Reading a minibinder interface on a Phytoplasma methyltransferase

The target, a SAM-dependent methyltransferase from Phytoplasma: MFDFEKEKRLKKLKKYAQENKIPIIQDQGLALLLDVISQNKIKNILEIGTAIGYSALAMSSLTTKIDTLERDFINYNLAKNFLKETPYHINVIWAEALIYPTCNLKNYDLIFIDAAKAQYQKLFYKYVPLLKKQGIIIFDNLNLSCFKKAKTTKNNKGIFKKMHIFQTFLTNHPDFTTTFQDVGDGLIISYLKKNLVILKKPPKK

The starting design, a 73-residue minibinder: MSRADELFDRFRSVVETAVSRNEDVESLFDDLLADFKRANPTVKLPPNVDEDFREAIRQLYEQQKVLQAEARQ

Predicted structure:
């Protein structure tokens, strides 16, 4: 269901992020994320990396429940204010995801991770046990399309190596079927093999 | 390490100590808020930032209680 107030808030958030150079998910990546949510009738979502709340709001509906973790207090505070008085169940938690006690969390249909790429394998191990049957875990910004154009330097060489190791790990994981979607900054979508969910092709453009 | 990472770690350390000593979380707010504002002198903050900060420190305090309880198991 289209919600004009939700779209108005999303436009305000996007404008704020652009003006303040705050990274948010690109339109093509967001469209794919929302298609996955719709196609798989996802209700319970864990997000790691709230930023200012753009993707949390975009993923929300009257039937979803979202827990979202943010380490940066300034972002946490902005997200709480942007999401204030919405009718959606979005729980913003100020936390470092690598140490957060997962006994405080639920089980989820979708875990969406948009955090520091060096941490993705540790985050996978920590949070994958919270996936429900037919659960999906998605990682944002792993294709590093901007890094593909940049020359390898001493500073980014370790990131490329860790990402390659992580991608190989997911591809070879015995319990997951993983697809790599080259839209926006890229999404990695991993499905539990006991879940026979067919990935819909990315939206046009 | 980012400034946000360093600040979180400092606050976590202070809160961890307070939990281990069974100190009231309310006693931490003024000093931690002053530290936060000193670390971010040029950041524009909403008028309700003090309330949100207190809530965030309470959340961190409860997280530390759970973590210390798990470590004893």

The site combines a helix bearing Phe73, Ile74, Tyr76, Asn77, Leu78, Lys80 and Asn81, a strand bearing Val92 and Trp94, and loops bearing Arg71, Ala95, Glu96, Ile99, Tyr100 and Pro101. Below, residues numbered 71 or higher are the target's, and lower numbers are the binder's. Every complex is a computed model, and every binding outcome is a prediction, not a measurement. Each variant is made from the best design so far and compared with it.

How does the variant with Phe53→Val and Gln59→Tyr compare with the starting design on binding?

Prediction: Far behind it, with no reliable binding pose. In helix 4, Phe53 originally rests against the target's Phe73, and Gln59 hydrogen-bonds to the backbone of Trp94. Valine shortens an aromatic contact and tyrosine replaces a flexible amide with a bulky ring, so either could be responsible.

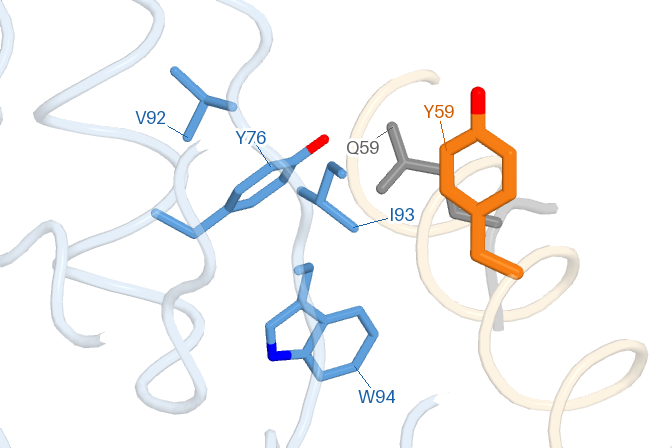
Gln59→Tyr near the target's Val92 and Trp94, with old side chains gray, new ones orange and target residues blue. Throughout, dashed lines are the polar contacts of just the one model drawn; the discussion ignores those that don't recur across predictions.

What happens to binding when the binder carries Asp5→Leu, Glu55→Val and Leu67→Phe?

Prediction: It probably deteriorates sharply, and no convincing complex forms. Leucine cannot make the salt bridge that Asp5, in helix 1, forms with the target's Arg71, which may explain the loss. The other mutations replace Glu55, which only grazes Tyr76, and Leu67, which lies against Pro101.

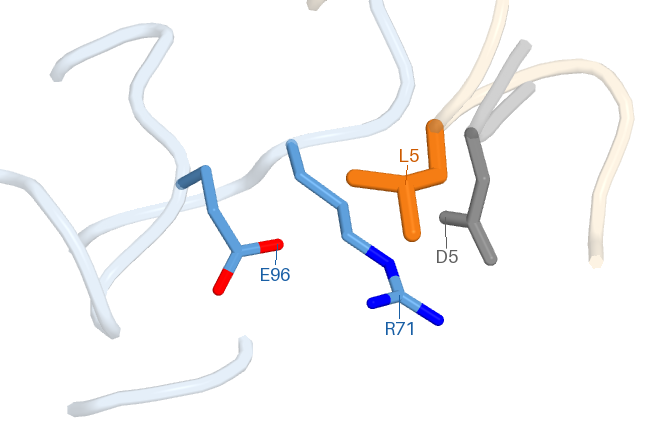
Asp5→Leu beside the target's Arg71 and Glu96.

Could Phe36→Tyr, Ala56→Asp and Ile57→Tyr strengthen binding?

Prediction: No, they likely reduce it greatly, leaving the pose uncertain. The original residues all make nonpolar contacts: Phe36 with Phe73 and Ile74, Ala56 with Phe73, Tyr76 and Trp94, and Ile57 with Trp94. Burying aspartate's charge among those target rings is plausibly costly, though the tyrosines may contribute.

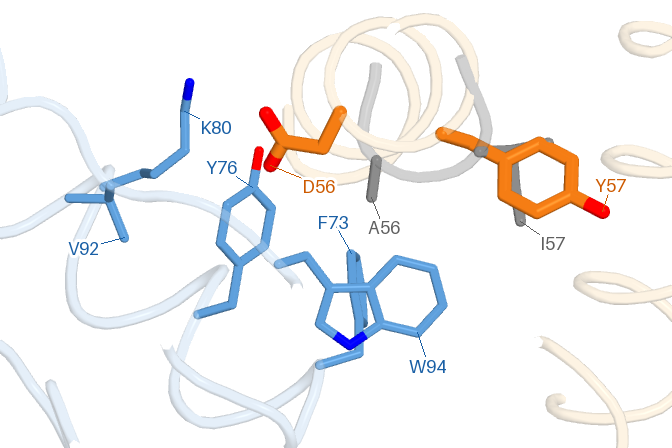
Ala56→Asp and Ile57→Tyr, overlaid on the earlier pose, near the target's Phe73, Tyr76 and Trp94.

After Ala56→Trp and Leu60→Met, how well does the binder bind?

Prediction: Probably much less well, with no dependable pose. Ala56 fits its methyl group among the target's aromatic rings, where tryptophan probably has no room. Leu60 only brushes Trp94 beforehand, making its replacement the less obvious suspect.

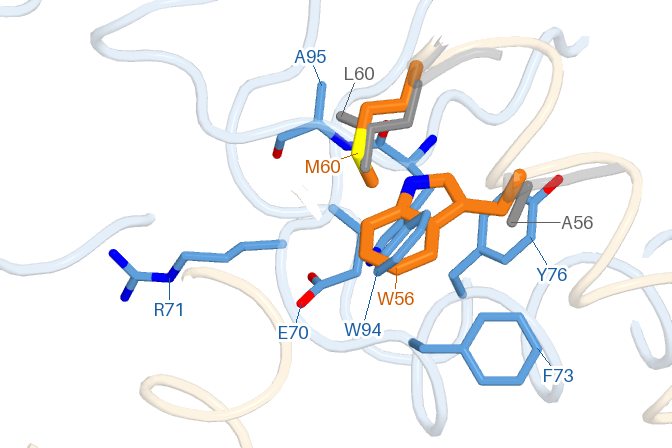
Ala56→Trp and Leu60→Met, overlaid on the earlier pose, near the target's Phe73, Tyr76 and Trp94.

Would you expect Phe36→Leu and Ala56→Gly to loosen the binder's hold?

Prediction: No, the hold is about unchanged. Leu36, in helix 2, still meets Phe73 and Ile74, while Gly56 gives up most of alanine's packing. Asp52 gains a salt bridge to the target's Lys80 but loses its hydrogen bond to Asn81, and Gln59 releases Trp94. Gains and losses may cancel, and the starting design stays in place.

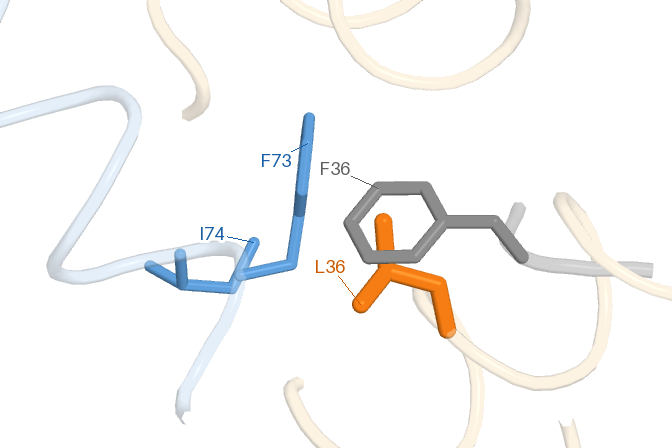
Phe36→Leu beside the target's Phe73 and Ile74.

How does the variant with Phe8→Tyr, Pro46→Met and Asp52→Asn stack up against the best design so far?

Prediction: Far ahead of it, and all three mutations carry forward. Tyr8 keeps the ring against Trp94, Ala95 and Glu96, though not Arg71 in this model. In the binder's loop, Pro46 touches Asn77 and Asn81, whereas Met46 reaches Ile74, Asn77 and Leu78, plausibly covering more nonpolar surface. Asn52 retains aspartate's hydrogen bonds to Asn77 and Asn81 and adds contact with Lys80. Nearby, the backbone of Pro47 bonds to Asn81, and Glu55 pairs with Lys80. No single mutation can claim the gain.

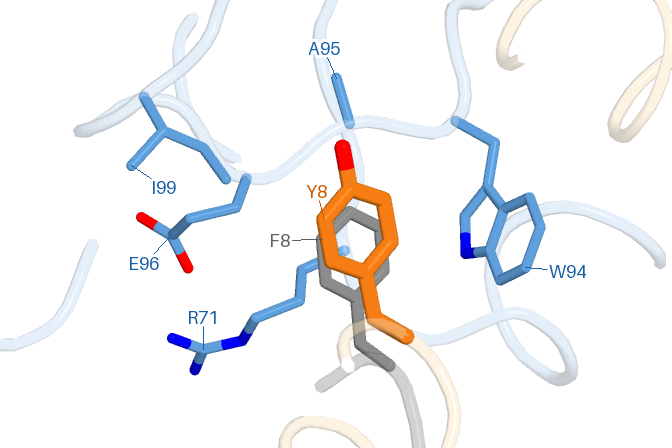
Phe8→Tyr beside the target's Trp94, Ala95 and Glu96.

What happens to binding with Glu16→Arg and Phe36→Leu?

Prediction: It probably improves, and both mutations are kept. Position 16 makes no lasting target contact with either side chain, and Leu36 meets Phe73 just as phenylalanine does. Asn40 now touches Ile74 and Val49 touches Phe73, suggesting that the binder settles more snugly, but the contacts do not show which mutation helps.

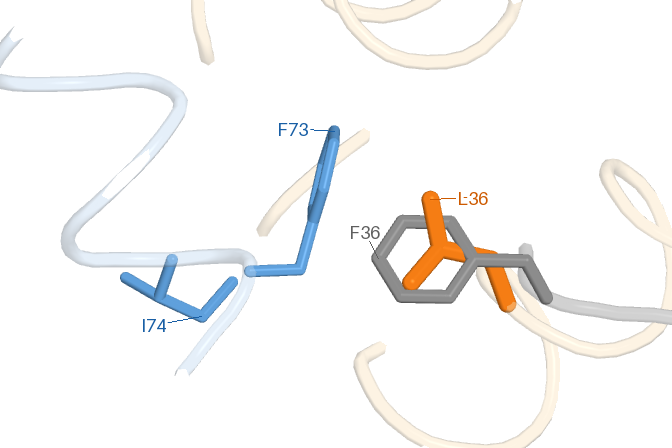
Phe36→Leu near the target's Phe73 and Ile74.

Could Phe11→Leu, Leu36→Arg and Val49→Ala boost binding?

Prediction: No, they likely reduce it. Leu11 still contacts Trp94 and Arg36 still contacts Phe73, but Ala49 scarcely reaches the Phe73 ring that valine covers. The backbone of Pro47 also loses a hydrogen bond to Asn77. Smaller side chains and a new charge probably suit this aromatic surface less well.

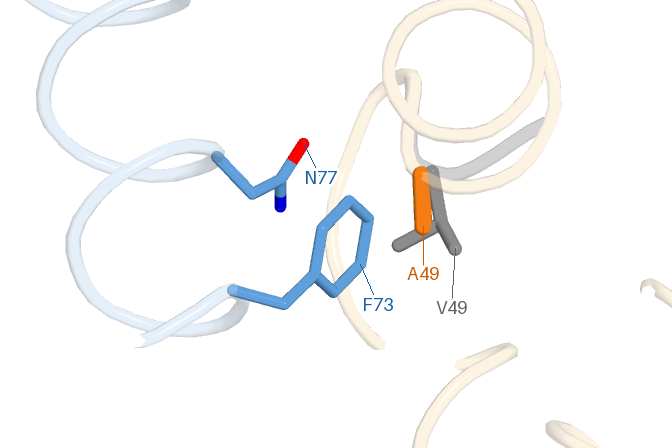
Val49→Ala near the target's Phe73 and Asn77.

After Gln59→Asn, Gln63→Val and Leu67→Phe, how well does the binder bind?

Prediction: Probably about as well as before, so the mutations are not adopted. The shorter Asn59 loses glutamine's hydrogen bonds to Tyr76 and the backbone of Val92 and Trp94. Val63 forfeits a bond to the Trp94 backbone but keeps Tyr100 and Pro101 and adds Asn104, while Phe67 extends from Pro101 to Cys103. Broader packing may offset the lost hydrogen bonds.

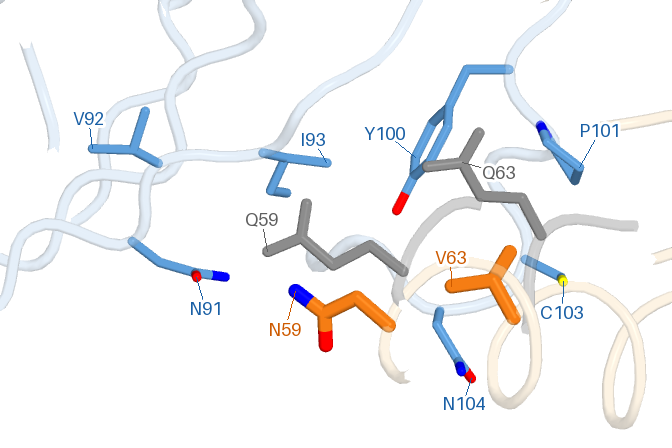
Gln63→Val and Gln59→Asn near the target's Val92, Tyr100, Pro101 and Asn104.

Would you expect Met46→Pro and Asn48→Gly to loosen the hold?

Prediction: Yes, it loosens greatly. Pro46 keeps Leu78 but loses methionine's contacts with Ile74 and Asn77. Gly48 has no side chain to hydrogen-bond to Asn81, and Pro47 loses its backbone bond to Asn77. This binder loop appears to be an important anchor on the target's helix.

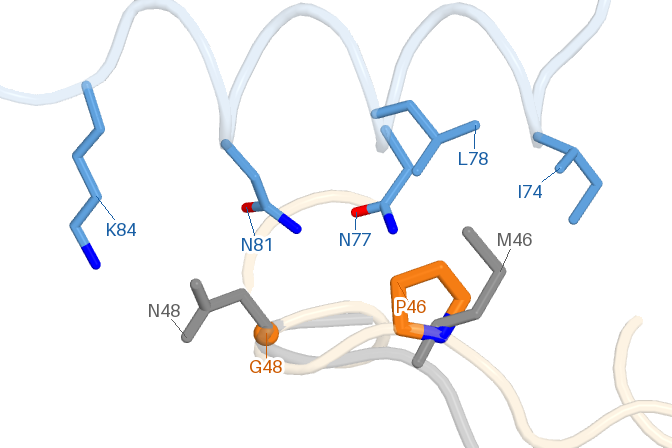
Met46→Pro and Asn48→Gly near the target's Ile74, Asn77, Leu78 and Asn81.

How does the variant with Tyr8→Lys and Ala56→Ser compare with the best design so far?

Prediction: Far behind it. In the current model, Tyr8 spans Arg71, Trp94, Ala95 and Glu96 and bonds to the Glu96 backbone. Lys8 touches Trp94 and bonds to the Arg71 backbone, but a thin chain probably cannot replace a broad ring. Ser56 loses Phe73 and brings a hydroxyl to the aromatic patch, which may add to the cost.

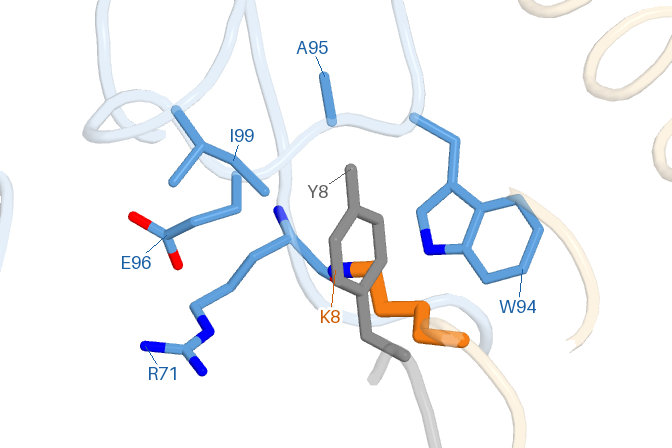
Tyr8→Lys among the target's Arg71, Trp94, Ala95 and Glu96.

What happens to binding with Arg12→Met, Gln59→Val and Leu67→Ala?

Prediction: It probably deteriorates. Arg12 lies against Ile99, Gln59 bonds to Tyr76 and the target's strand, and Leu67 covers Pro101, yet none of the replacements keeps a stable contact. Gln63 gains a hydrogen bond to Tyr100 but slips off Pro101. Unlike in the Asn59 variant, too little new packing seems to compensate.

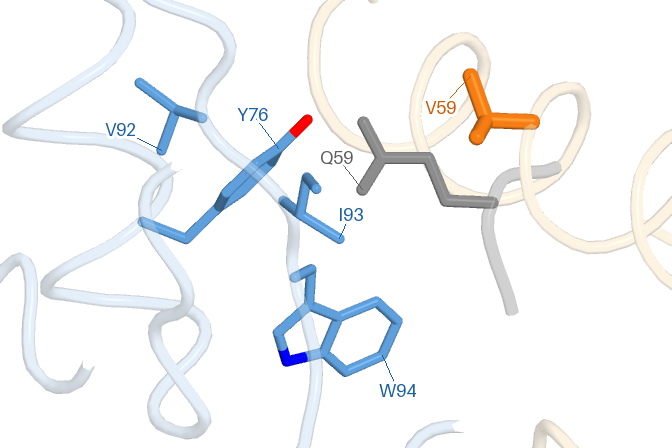
Gln59→Val near the target's Tyr76, Val92 and Trp94.

Could Tyr8→Phe and Ala56→Gly strengthen binding?

Prediction: No, binding likely stays level, and Tyr8 and Ala56 remain. Phe8 covers the same target residues without the hydrogen bond to Glu96, suggesting that the ring matters more than the hydroxyl. Gly56 only skims Tyr76 and Trp94, so shrinking this position again seems tolerable.

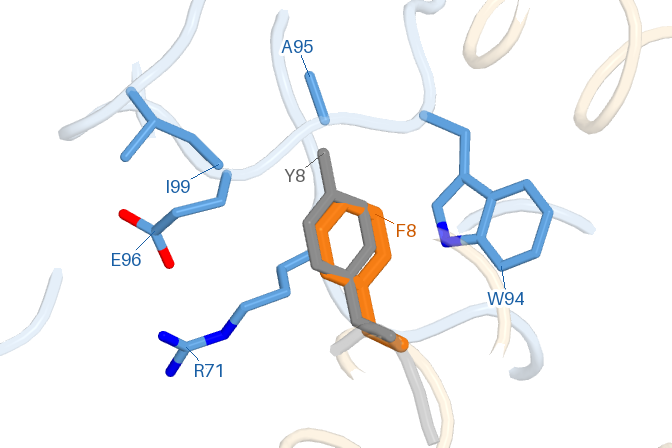
Tyr8→Phe among the target's Arg71, Trp94, Ala95 and Glu96.

After Asp5→Trp, Val49→Met and Asn52→Asp, how well does the binder bind?

Prediction: Probably far less well. Trp5 touches Arg71 without a salt bridge, while Met49 keeps Phe73. Asp52 loses the hydrogen bonds to Asn77 and Asn81, and the backbone of Pro47 loses its bonds to both. Aspartate does bond to these residues in the starting design, so the disruption may depend on its neighbors, including the larger Met49.

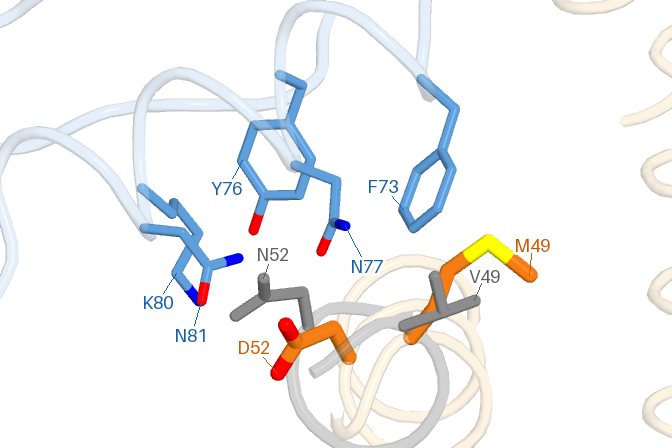
Asn52→Asp and Val49→Met near the target's Phe73, Asn77 and Asn81.

Would you expect Phe53→Met, Ala56→Val and Glu70→Arg to loosen the hold?

Prediction: Yes, it loosens. Met53 keeps Phe73 and adds Trp94, but Val56 loses Phe73, and Gln63 comes away from Tyr100 and Pro101. Position 70 stays at the fringe. Branched valine may nudge helix 4 out of place, outweighing new contacts along helix 1.

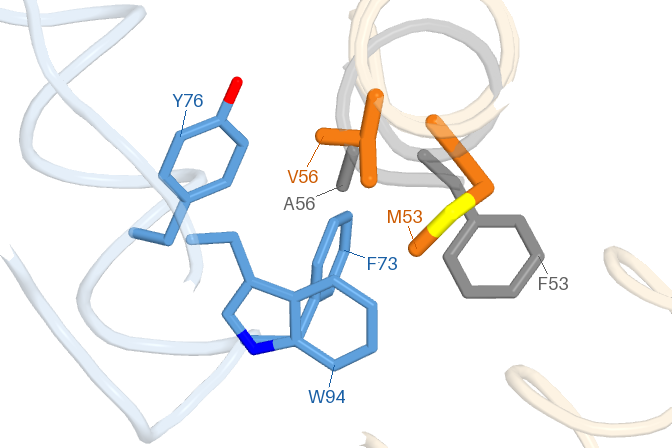
Ala56→Val and Phe53→Met beside the target's Phe73, Tyr76 and Trp94.

How does the variant with Asn40→Phe, Val43→Thr and Glu70→Gln stack up against the best design so far?

Prediction: Ahead of it, and all three mutations carry forward. Loop residue 40 contacts Ile74 before and after, but phenylalanine is plausibly a better partner than a polar amide for that nonpolar side chain. Thr43 and Gln70, like their predecessors, only graze the target. With the contacts essentially unchanged, this explanation is tentative.

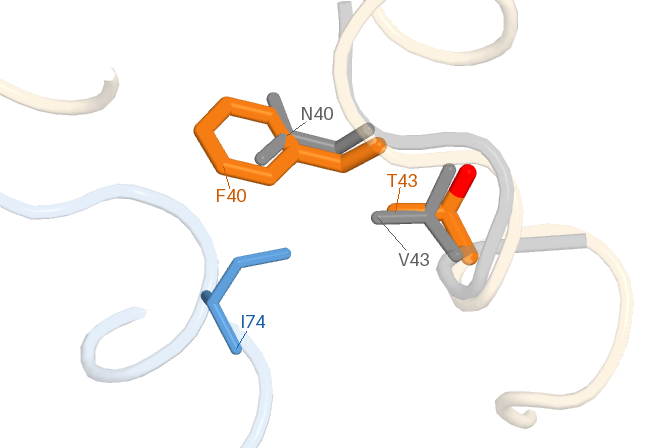
Asn40→Phe and Val43→Thr beside the target's Ile74.

What happens to binding with Asp5→Met, Leu36→Phe and Leu60→Phe?

Prediction: It probably deteriorates sharply. Met5 abandons the Arg71 salt bridge and touches Glu96 instead, and Phe60 loses leucine's contact with Trp94. Phe36 keeps Phe73, but Phe40 leaves Ile74 and Tyr8 leaves Arg71 and Glu96. The binder seems to shift as a whole, and a new salt bridge from Glu51 to the target's Lys84 does not rescue it.

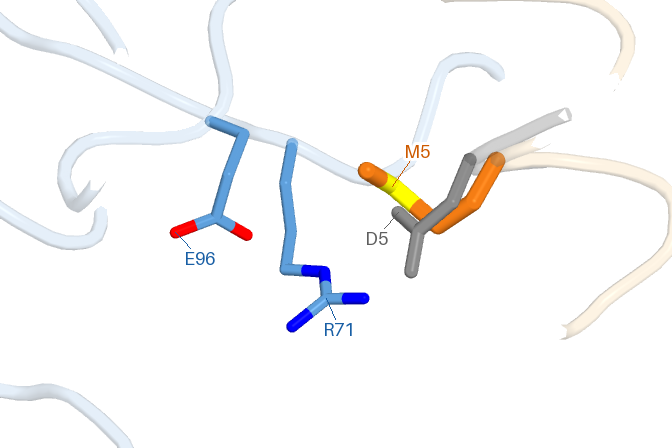
Asp5→Met near the target's Arg71 and Glu96, with the old binder overlaid on the new pose.

Could Met46→Gln and Gln63→Glu boost binding?

Prediction: No, they likely reduce it. Polar Gln46 gives up Ile74 and Leu78 and merely brushes Asn77 and Asn81. Glu63 still lies against Tyr100 and Pro101 but loses the hydrogen bond to the Trp94 backbone, perhaps because a carboxylate cannot donate one as an amide can.

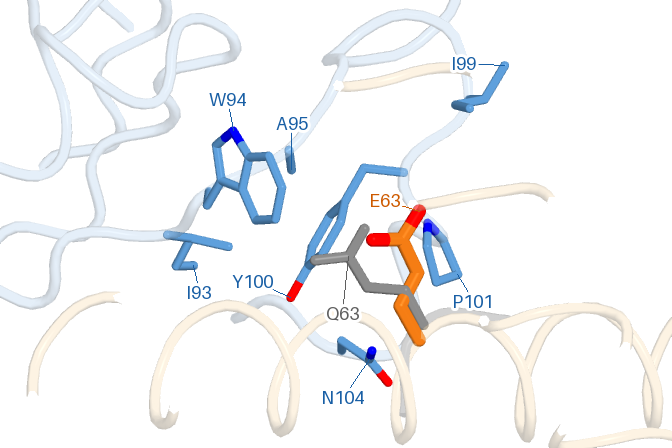
Gln63→Glu near the target's Trp94, Tyr100 and Pro101.

The best design overall carries Phe8→Tyr, Glu16→Arg, Phe36→Leu, Asn40→Phe, Val43→Thr, Pro46→Met, Asp52→Asn and Glu70→Gln. It is predicted to bind far better than the starting design, with a confidently modeled interface.

Its sequence: MSRADELYDRFRSVVRTAVSRNEDVESLFDDLLADLKRAFPTTKLMPNVDENFREAIRQLYEQQKVLQAQARQ

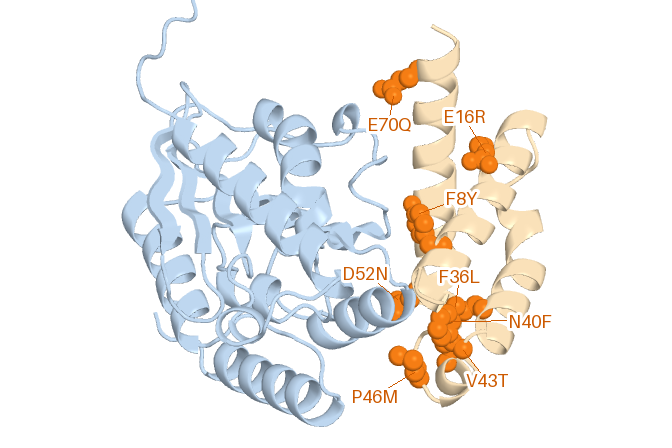
The final complex, with the target pale blue, the binder pale orange and side chains that differ from the start as orange spheres.

What does this target want from a binder? Because mutations come in groups, the lessons for single positions are inferences. The predictions favor a nonpolar core over the target's Phe73 and Trp94, built from an aromatic ring at binder position 8 together with Phe11, Leu36, Val49, Phe53, Ile57 and Leu60. Position 56 is best kept to alanine or glycine. The target's Ile74 and Leu78 suit nonpolar cover from Phe40 and Met46, and Pro101 suits a sizable nonpolar residue at 67.

Around that core, the predictions favor Asp5 paired with the target's Arg71, Asn48 and Asn52 bonding to the target's helix, and Gln59 and Gln63 bonding to the backbone of its strand, although those glutamines appear replaceable when packing compensates. They argue against removing the charge at 5, putting lysine at 8, placing anything larger than alanine at 56, or stripping the loop at 46 and 48 of its contacts.